Q: An aspartate sits just past the first strand of our target, a sulfurtransferase TusA family protein from Actinomycetes. What makes a better nanobody against this surface?

The target: MADVVIDCLGEFCPMPVIKLNKAVEKAAPGTTIEILSDDEGSKVDIPVWCRMRGQELVSQEARDGGWAFVVKVA

The starting nanobody: EVQLVESGGGLVQPGGSLRLSCAASGRGFSTYHMAWFRQAPGQEREFVAGIHRTGGSPLYADSVRGRFTNSRDNSKNTLYLQMNSLRAEDTAVYYCAAIKSTILDKNKAEEDADYWGQGTLVTVSS

Predicted starting complex, target first:
Amino acid sequence: MADVVIDCLGEFCPMPVIKLNKAVEKAAPGTTIEILSDDEGSKVDIPVWCRMRGQELVSQEARDGGWAFVVKVA
Amino acid sequence: EVQLVESGGGLVQPGGSLRLSCAASGRGFSTYHMAWFRQAPGQEREFVAGIHRTGGSPLYADSVRGRFTNSRDNSKNTLYLQMNSLRAEDTAVYYCAAIKSTILDKNKAEEDADYWGQGTLVTVSS
């Protein structure tokens, strides 16, 4: 169960990563963020961003018309 | 630009169930994230549940998780809250709210809410 949901459906690179970064900067450690994207680039960009920034990618699941990525703030 | 009216409140015994509705009029219901709040006498208003504009990704306050189910029907411009296993501490005025922001954060939803209903009273008493 996420604490924050970021709606990026219909948005293209780099907007999903920008919004994720902004949300992580404001969040306390342990916060779970679900980001919703239908941009194909997000399937690479979000996991890469998590690895580069030391954030935990908890899950990535297919949803209607896109993907839901769950990130736990370190 | 959306107007919200809650209904379905009433008196119920502990352990009972109620289903609240929030009817939206005006434009663009399907573009808003939606949330339920409640305010008990003498308390600050608190987040109860939220839901993404498409009807997915529900969020819940810890106090209601597993007992309440938030849902929406965009074809009817209506938001629902199914409340099961009601307890005395669930007694409150329940409000629905519409949120334009692309972020639905249970800790900021009240601040981010753009439109509010007038509320419906739920009383849980033996």

A: We can compare each variant with the parent, the best design so far. Every structure and outcome here is predicted, and none is measured. Swaps are always in the binder, numbered sequentially rather than by an antibody scheme. The starting design has no reliable placement on the target.

Q: What is the verdict on L59->Y, in CDR2?

A: Detrimental, by prediction. Tyrosine brings a bulkier, aromatic side chain, but neither design docks convincingly, so contacts cannot explain the loss.

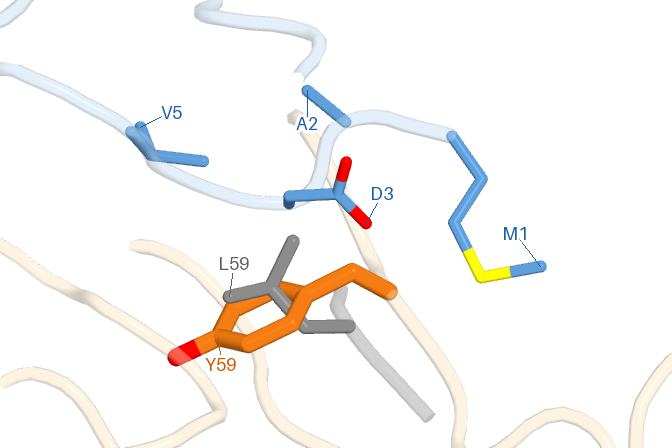
L59->Y beside target M1, A2, D3 and V5, with the old side chain gray, the new one orange and target residues blue. The close-ups each come from a single predicted structure, whose polar contacts are dashed; some don't hold up in repeat predictions, and the text doesn't count them.

Q: Claim: the G28->S variant and the parent bind about equally. True or false?

A: True, as modelled. Serine restricts the CDR1 backbone more than glycine does, but the placement stays uncertain, and the parent stays.

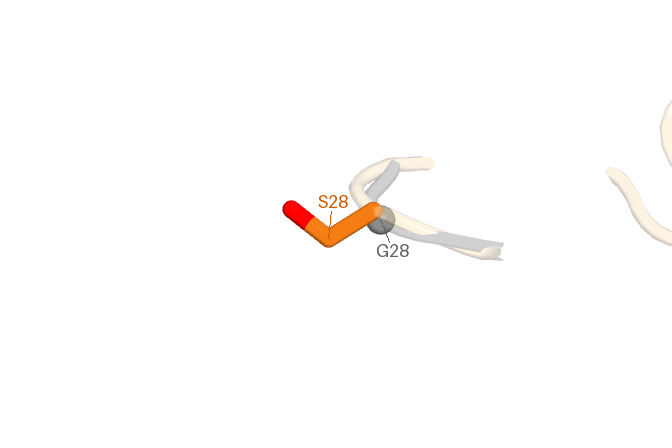
G28->S, with no target residue close enough to draw.

Q: With L59->T/I103->L, is binding tightened or loosened?

A: Loosened, the prediction suggests. CDR2 gets a smaller, polar residue and CDR3 a differently branched one. Without a settled pose, neither can be singled out.

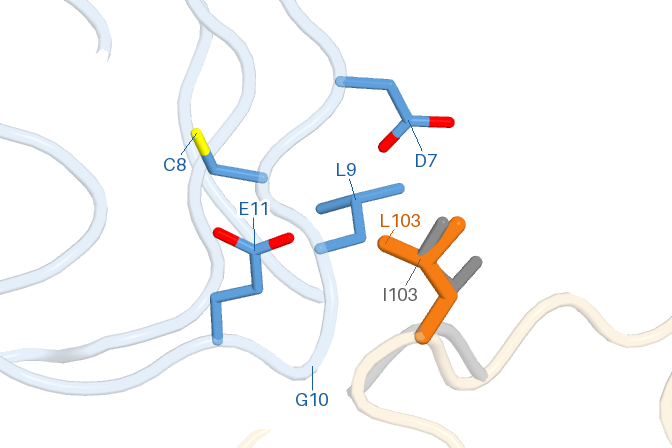
I103->L near target D7 through E11, with the old binder laid onto the new pose.

Q: Your verdict on S57->I?

A: Predicted to be detrimental. This CDR2 position trades a hydroxyl for a branched hydrocarbon, though there are still no trustworthy contacts to show why that matters.

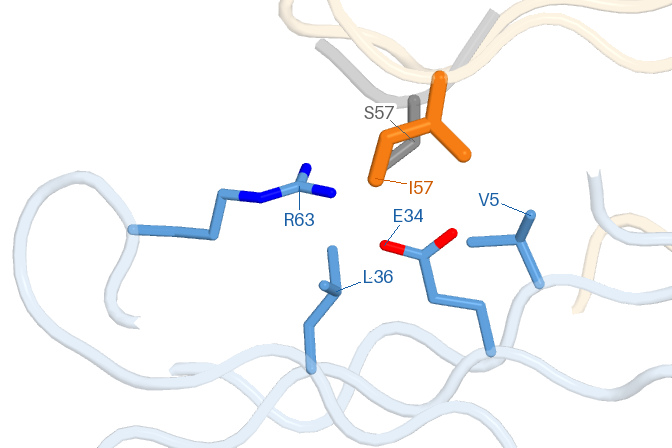
S57->I beside target V5, E34, L36 and R63.

Q: Suppose I claim that R53->K/S57->R binds about as well as the parent?

A: False; it is predicted to bind worse. CDR2 keeps a positive charge at 53 and adds another at 57. The docking remains unresolved, and so does the cause.

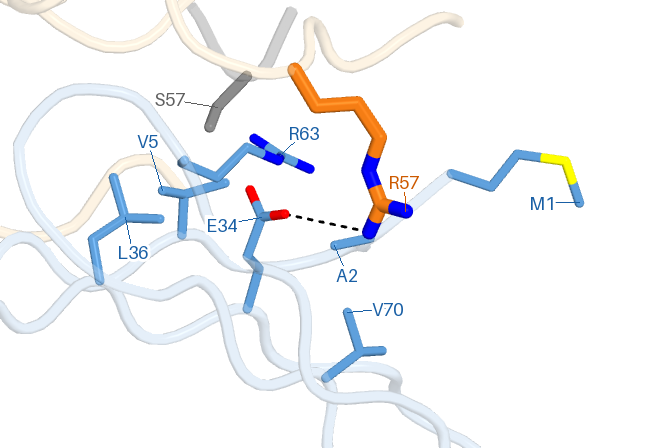
S57->R amid target residues including V5, E34, L36 and R63.

Q: Does H33->N tighten or loosen binding?

A: It tightens it greatly, by the look of the prediction, and this becomes the parent. A definite pose emerges, with CDR3 running along the target's first strand and CDR2 alongside. Yet binder N33, in CDR1, makes no lasting target contact. The smaller side chain may let the neighbouring loops settle, but that is an inference.

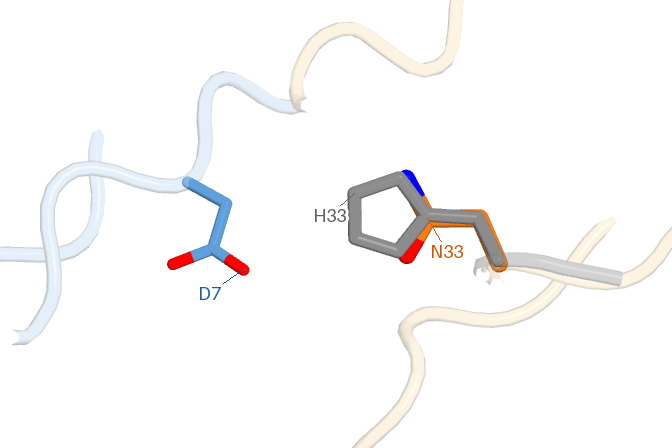
H33->N near target D7.

Q: What is the verdict on T54->S?

A: Detrimental, as computed. In CDR2, T54 grazes target L9, and serine loses that touch. Threonine's extra methyl group may supply a little nonpolar contact or help shape the loop.

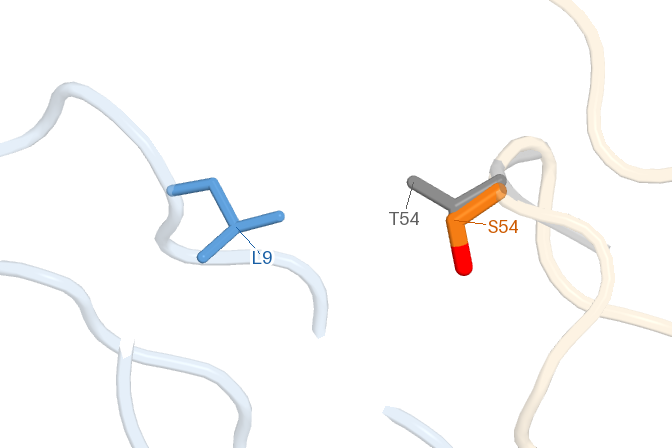
T54->S beside target L9.

Q: True or false: L104->T binds about like the parent?

A: False; predicted binding is far worse. Either residue makes the CDR3 backbone hydrogen bond to the backbone of target V5. Binder I103 even gains packing against target I6, and binder K108 moves clear of the like-charged target K26. These contacts do not explain the drop; perhaps leucine supports the loop's shape.

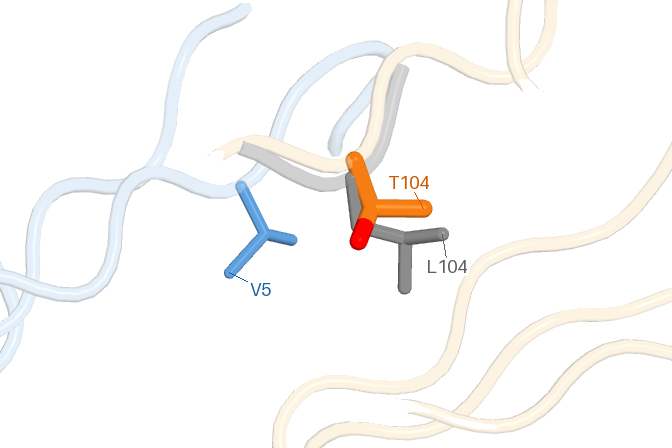
L104->T beside target V5.

Q: With S57->G/K106->I, tighter or looser?

A: Much looser, by prediction, and the pose becomes unreliable. In the parent, S57 rests against target V5 and hydrogen-bonds to target E34. K106, in CDR3, holds target D3 through backbone pairing, packing and a salt bridge. The swaps remove both the hydroxyl and the charge, so either or both could be responsible.

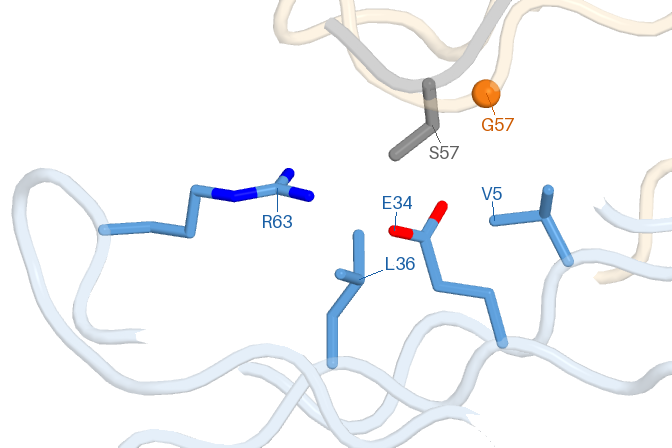
S57->G beside target V5, E34, L36 and R63.

Q: How do you judge T102->R?

A: Beneficial in the model, and it is carried forward. In CDR3, T102 offers only a backbone hydrogen bond to target D7. Arginine keeps it, packs against D7, hydrogen-bonds to the backbone of target D7 and L9, and forms salt bridges with target D7 and E11. A long, positive side chain seems well suited to this acidic loop. Binder K108 also ceases to crowd target K26.

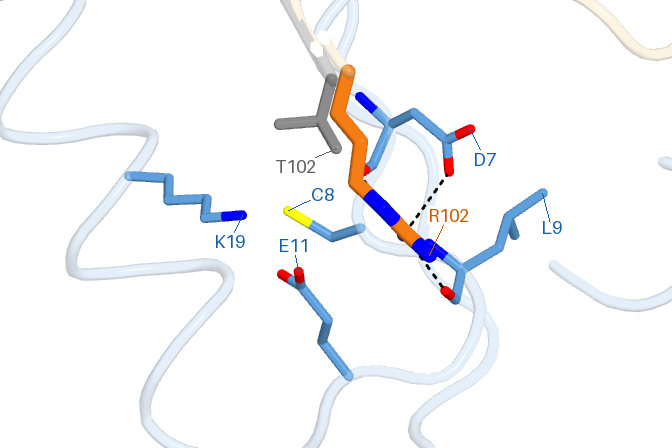
R102, from T102->R, beside target D7, C8, L9, E11 and K19.

Q: Claim: S57->H/P58->S and the parent bind about equally. Is that so?

A: No; the variant is expected to bind worse. Like serine, H57 hydrogen-bonds to target E34 and R63, but its packing shifts from target V5 to E34, L36 and R63. Binder residue 58 brushes target M1 either way, and the backbone of binder G56 gains a hydrogen bond to R63. Leaving V5 may be the cost, though the swaps cannot be separated.

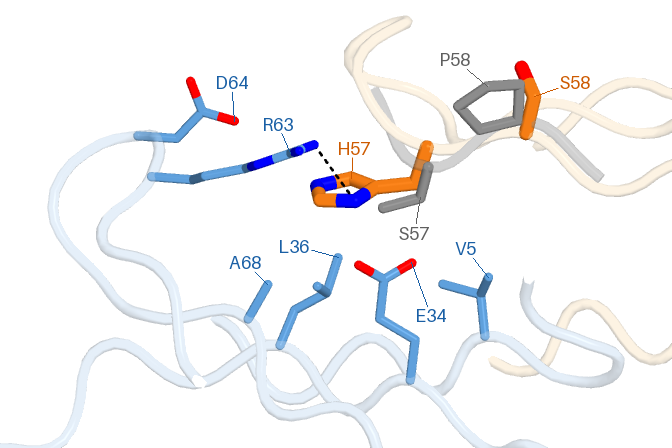
S57->H/P58->S near target V5, E34, L36 and R63.

Q: Does K108->D tighten or loosen binding?

A: Seemingly neither, as predicted, so the parent stays. K108, in CDR3, has no persistent contact, whereas aspartate forms a salt bridge with K26 on the target's helix, as does binder D105. Exposed salt bridges often yield little, because water already satisfies the charges.

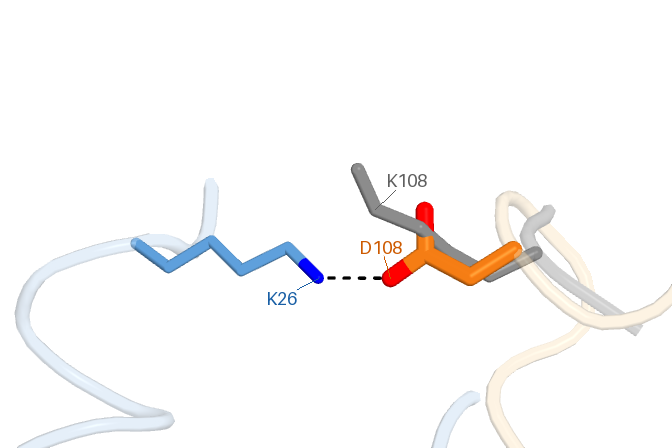
K108->D beside target K26.

Q: What is the verdict on L59->Y in the present parent?

A: Strongly detrimental, by prediction. L59 lies against target A2, D3 and V5, while tyrosine packs only against target M1. Binder R65 loses its contact with M1, and binder K106 loses its backbone bond and packing with D3. The ring probably fits poorly here and disturbs the end of the strand pairing.

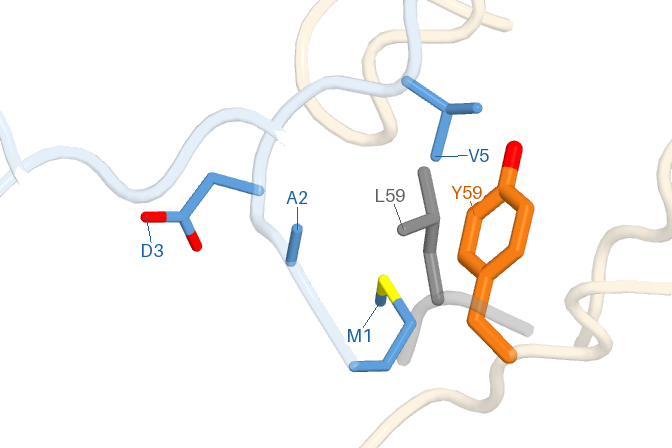
L59->Y beside target M1, A2, D3 and V5.

Q: True or false: E110->R leaves binding about the same?

A: True in the model, and the parent is kept. Neither residue at this CDR3 position engages the target steadily, which probably explains why reversing the charge matters so little.

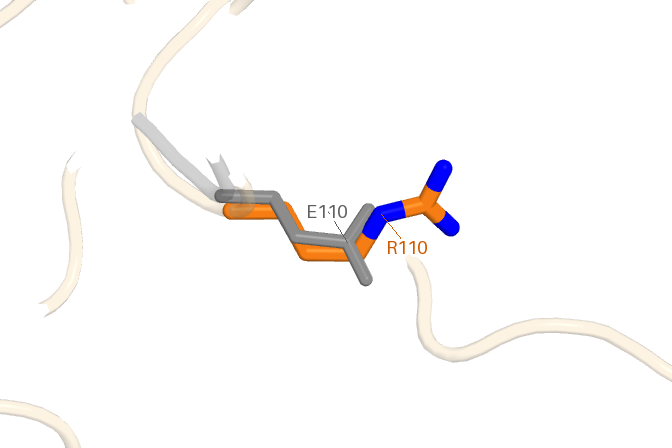
E110->R, with no target residue within drawing range.

Q: With R53->V/R102->L, is binding tightened or loosened?

A: Sharply loosened, going by the prediction, with no dependable pose left. In the parent, both arginines form salt bridges with target D7, and R102 also reaches target E11. Hydrocarbon side chains cannot replace those interactions, although each swap's share is unknown.

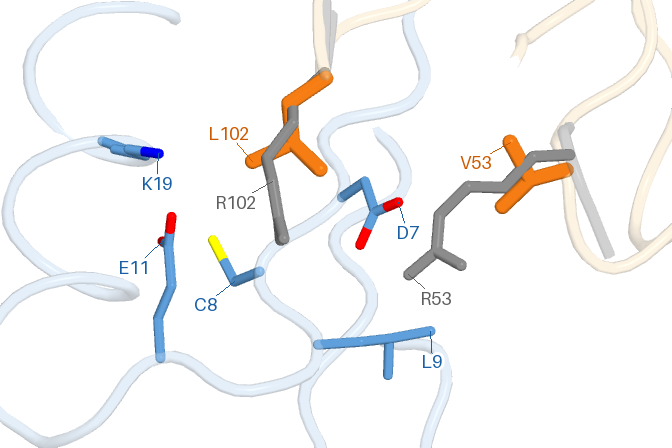
R53->V/R102->L near target D7, L9 and E11, with the variant laid onto the earlier design's pose.

Q: And the verdict on H52->Q/R102->D?

A: Very detrimental, as computed; the placement again becomes uncertain. H52, in CDR2, hydrogen-bonds to target D7 and packs against it and target L36. Glutamine gives up that ring, while D102 would set a negative charge by target D7 and E11. Repulsion is plausible, but the pair does not isolate it.

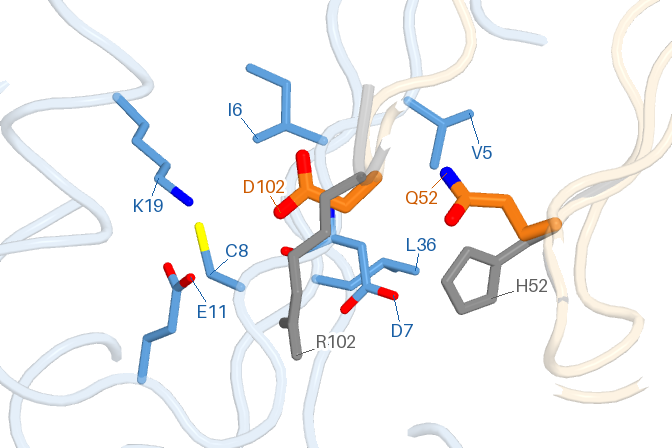
H52->Q/R102->D near target D7, E11 and L36, with the variant laid onto the earlier design's pose.

Q: Claim: P58->V/K108->D binds about as well as the parent. True or false?

A: False; it is predicted to bind better, and becomes the parent. D108 pairs with target K26, valine gives up proline's faint touch on target M1, and the backbone of binder G56 gains a hydrogen bond to target R63. Since K108->D alone was neutral, P58->V appears to matter, by itself or in combination. Valine may let CDR2 adjust, but the G56 bond also appeared in the unsuccessful S57->H/P58->S, so that bond is no guarantee.

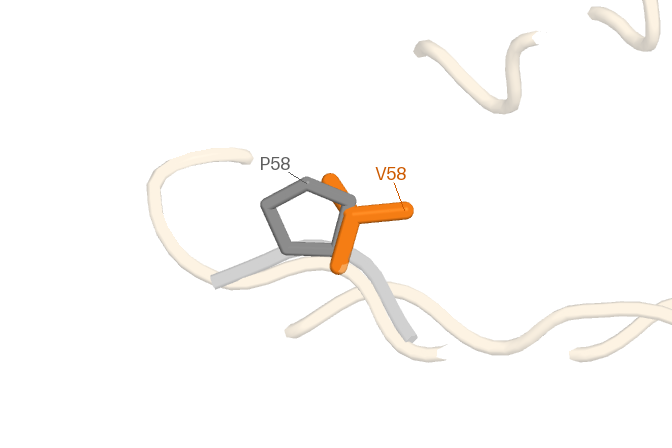
P58->V, with no target residue near enough to show.

Q: Is binding tightened or loosened by G56->Y/D105->N?

A: Loosened, the model suggests. In CDR2, Y56 packs against target R63 but loses glycine's backbone bond to it. In CDR3, N105 still packs against target V4. Binder H52 gains contact with target V5, while binder D108 loses its salt bridge to target K26. The lost polar contacts may outweigh the new packing, with neither swap clearly responsible.

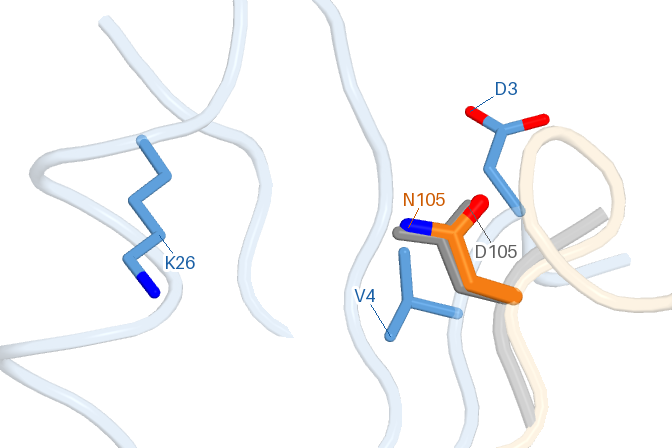
D105->N beside target D3, V4 and K26.

Q: What is the verdict on G56->R/L104->M?

A: Strongly detrimental, by prediction. R56 keeps the backbone bond to target R63 and adds packing and a hydrogen bond with target D64. M104 keeps the backbone bond to target V5, and binder L59 gains contact with target A2. The contacts leave the loss unexplained. Glycine's flexibility or leucine's shape may matter, and the latter would fit L104->T.

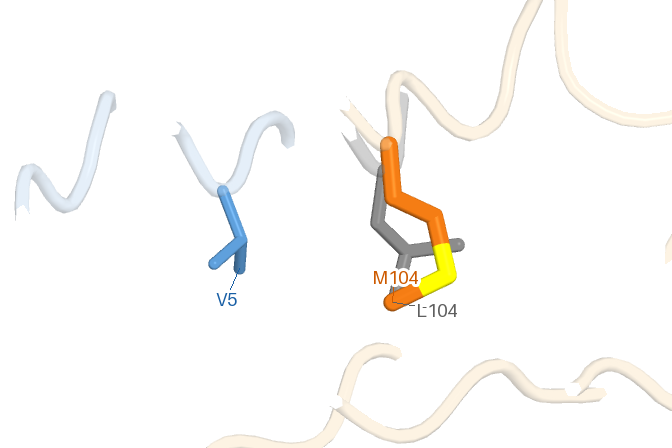
L104->M beside target V5.

Q: Which design comes out best overall?

A: The one carrying H33->N/P58->V/T102->R/K108->D. It has a confidently modelled interface and is predicted to bind far better than the start.

Its sequence: EVQLVESGGGLVQPGGSLRLSCAASGRGFSTYNMAWFRQAPGQEREFVAGIHRTGGSVLYADSVRGRFTNSRDNSKNTLYLQMNSLRAEDTAVYYCAAIKSRILDKNDAEEDADYWGQGTLVTVSS

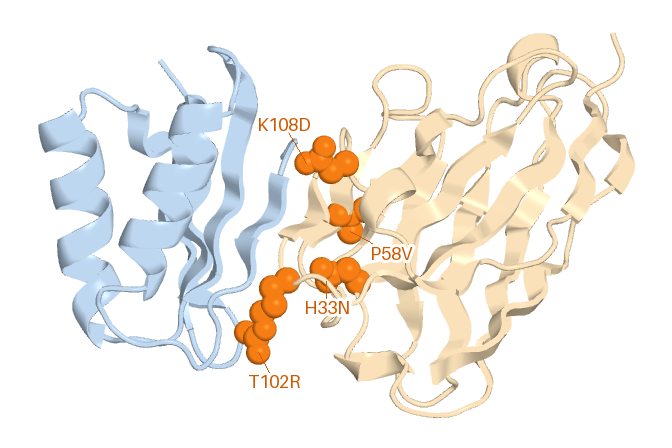
The final complex, with the target pale blue, the binder pale orange and side chains that differ from the start as orange spheres.

Q: So what does this target want from a binder?

A: The predictions favor a CDR3 that pairs with the target's first strand, with the backbones of binder R102, L104 and K106 bonding to target D7, V5 and D3. They favor positive side chains facing those aspartates: binder R53 and R102 at D7, joined by the hydrogen-bonding H52, and K106 at D3. Binder D105 rests against target V4, and D108 meets target K26, though that swap alone brings no clear gain.

In CDR2, they favor glycine at 56 by target R63, a small hydroxyl at 57 by target V5, E34 and R63, and leucine at 59 over target D3 and V5. Binder N33, T54, V58 and L104 are worth keeping too, despite little side-chain contact with the target.

The predictions argue against an aromatic ring at 59, threonine at 104, and combinations that enlarge 56 or 57 or remove the positive charges facing the target's aspartates. Extra contacts alone do not ensure better predicted binding.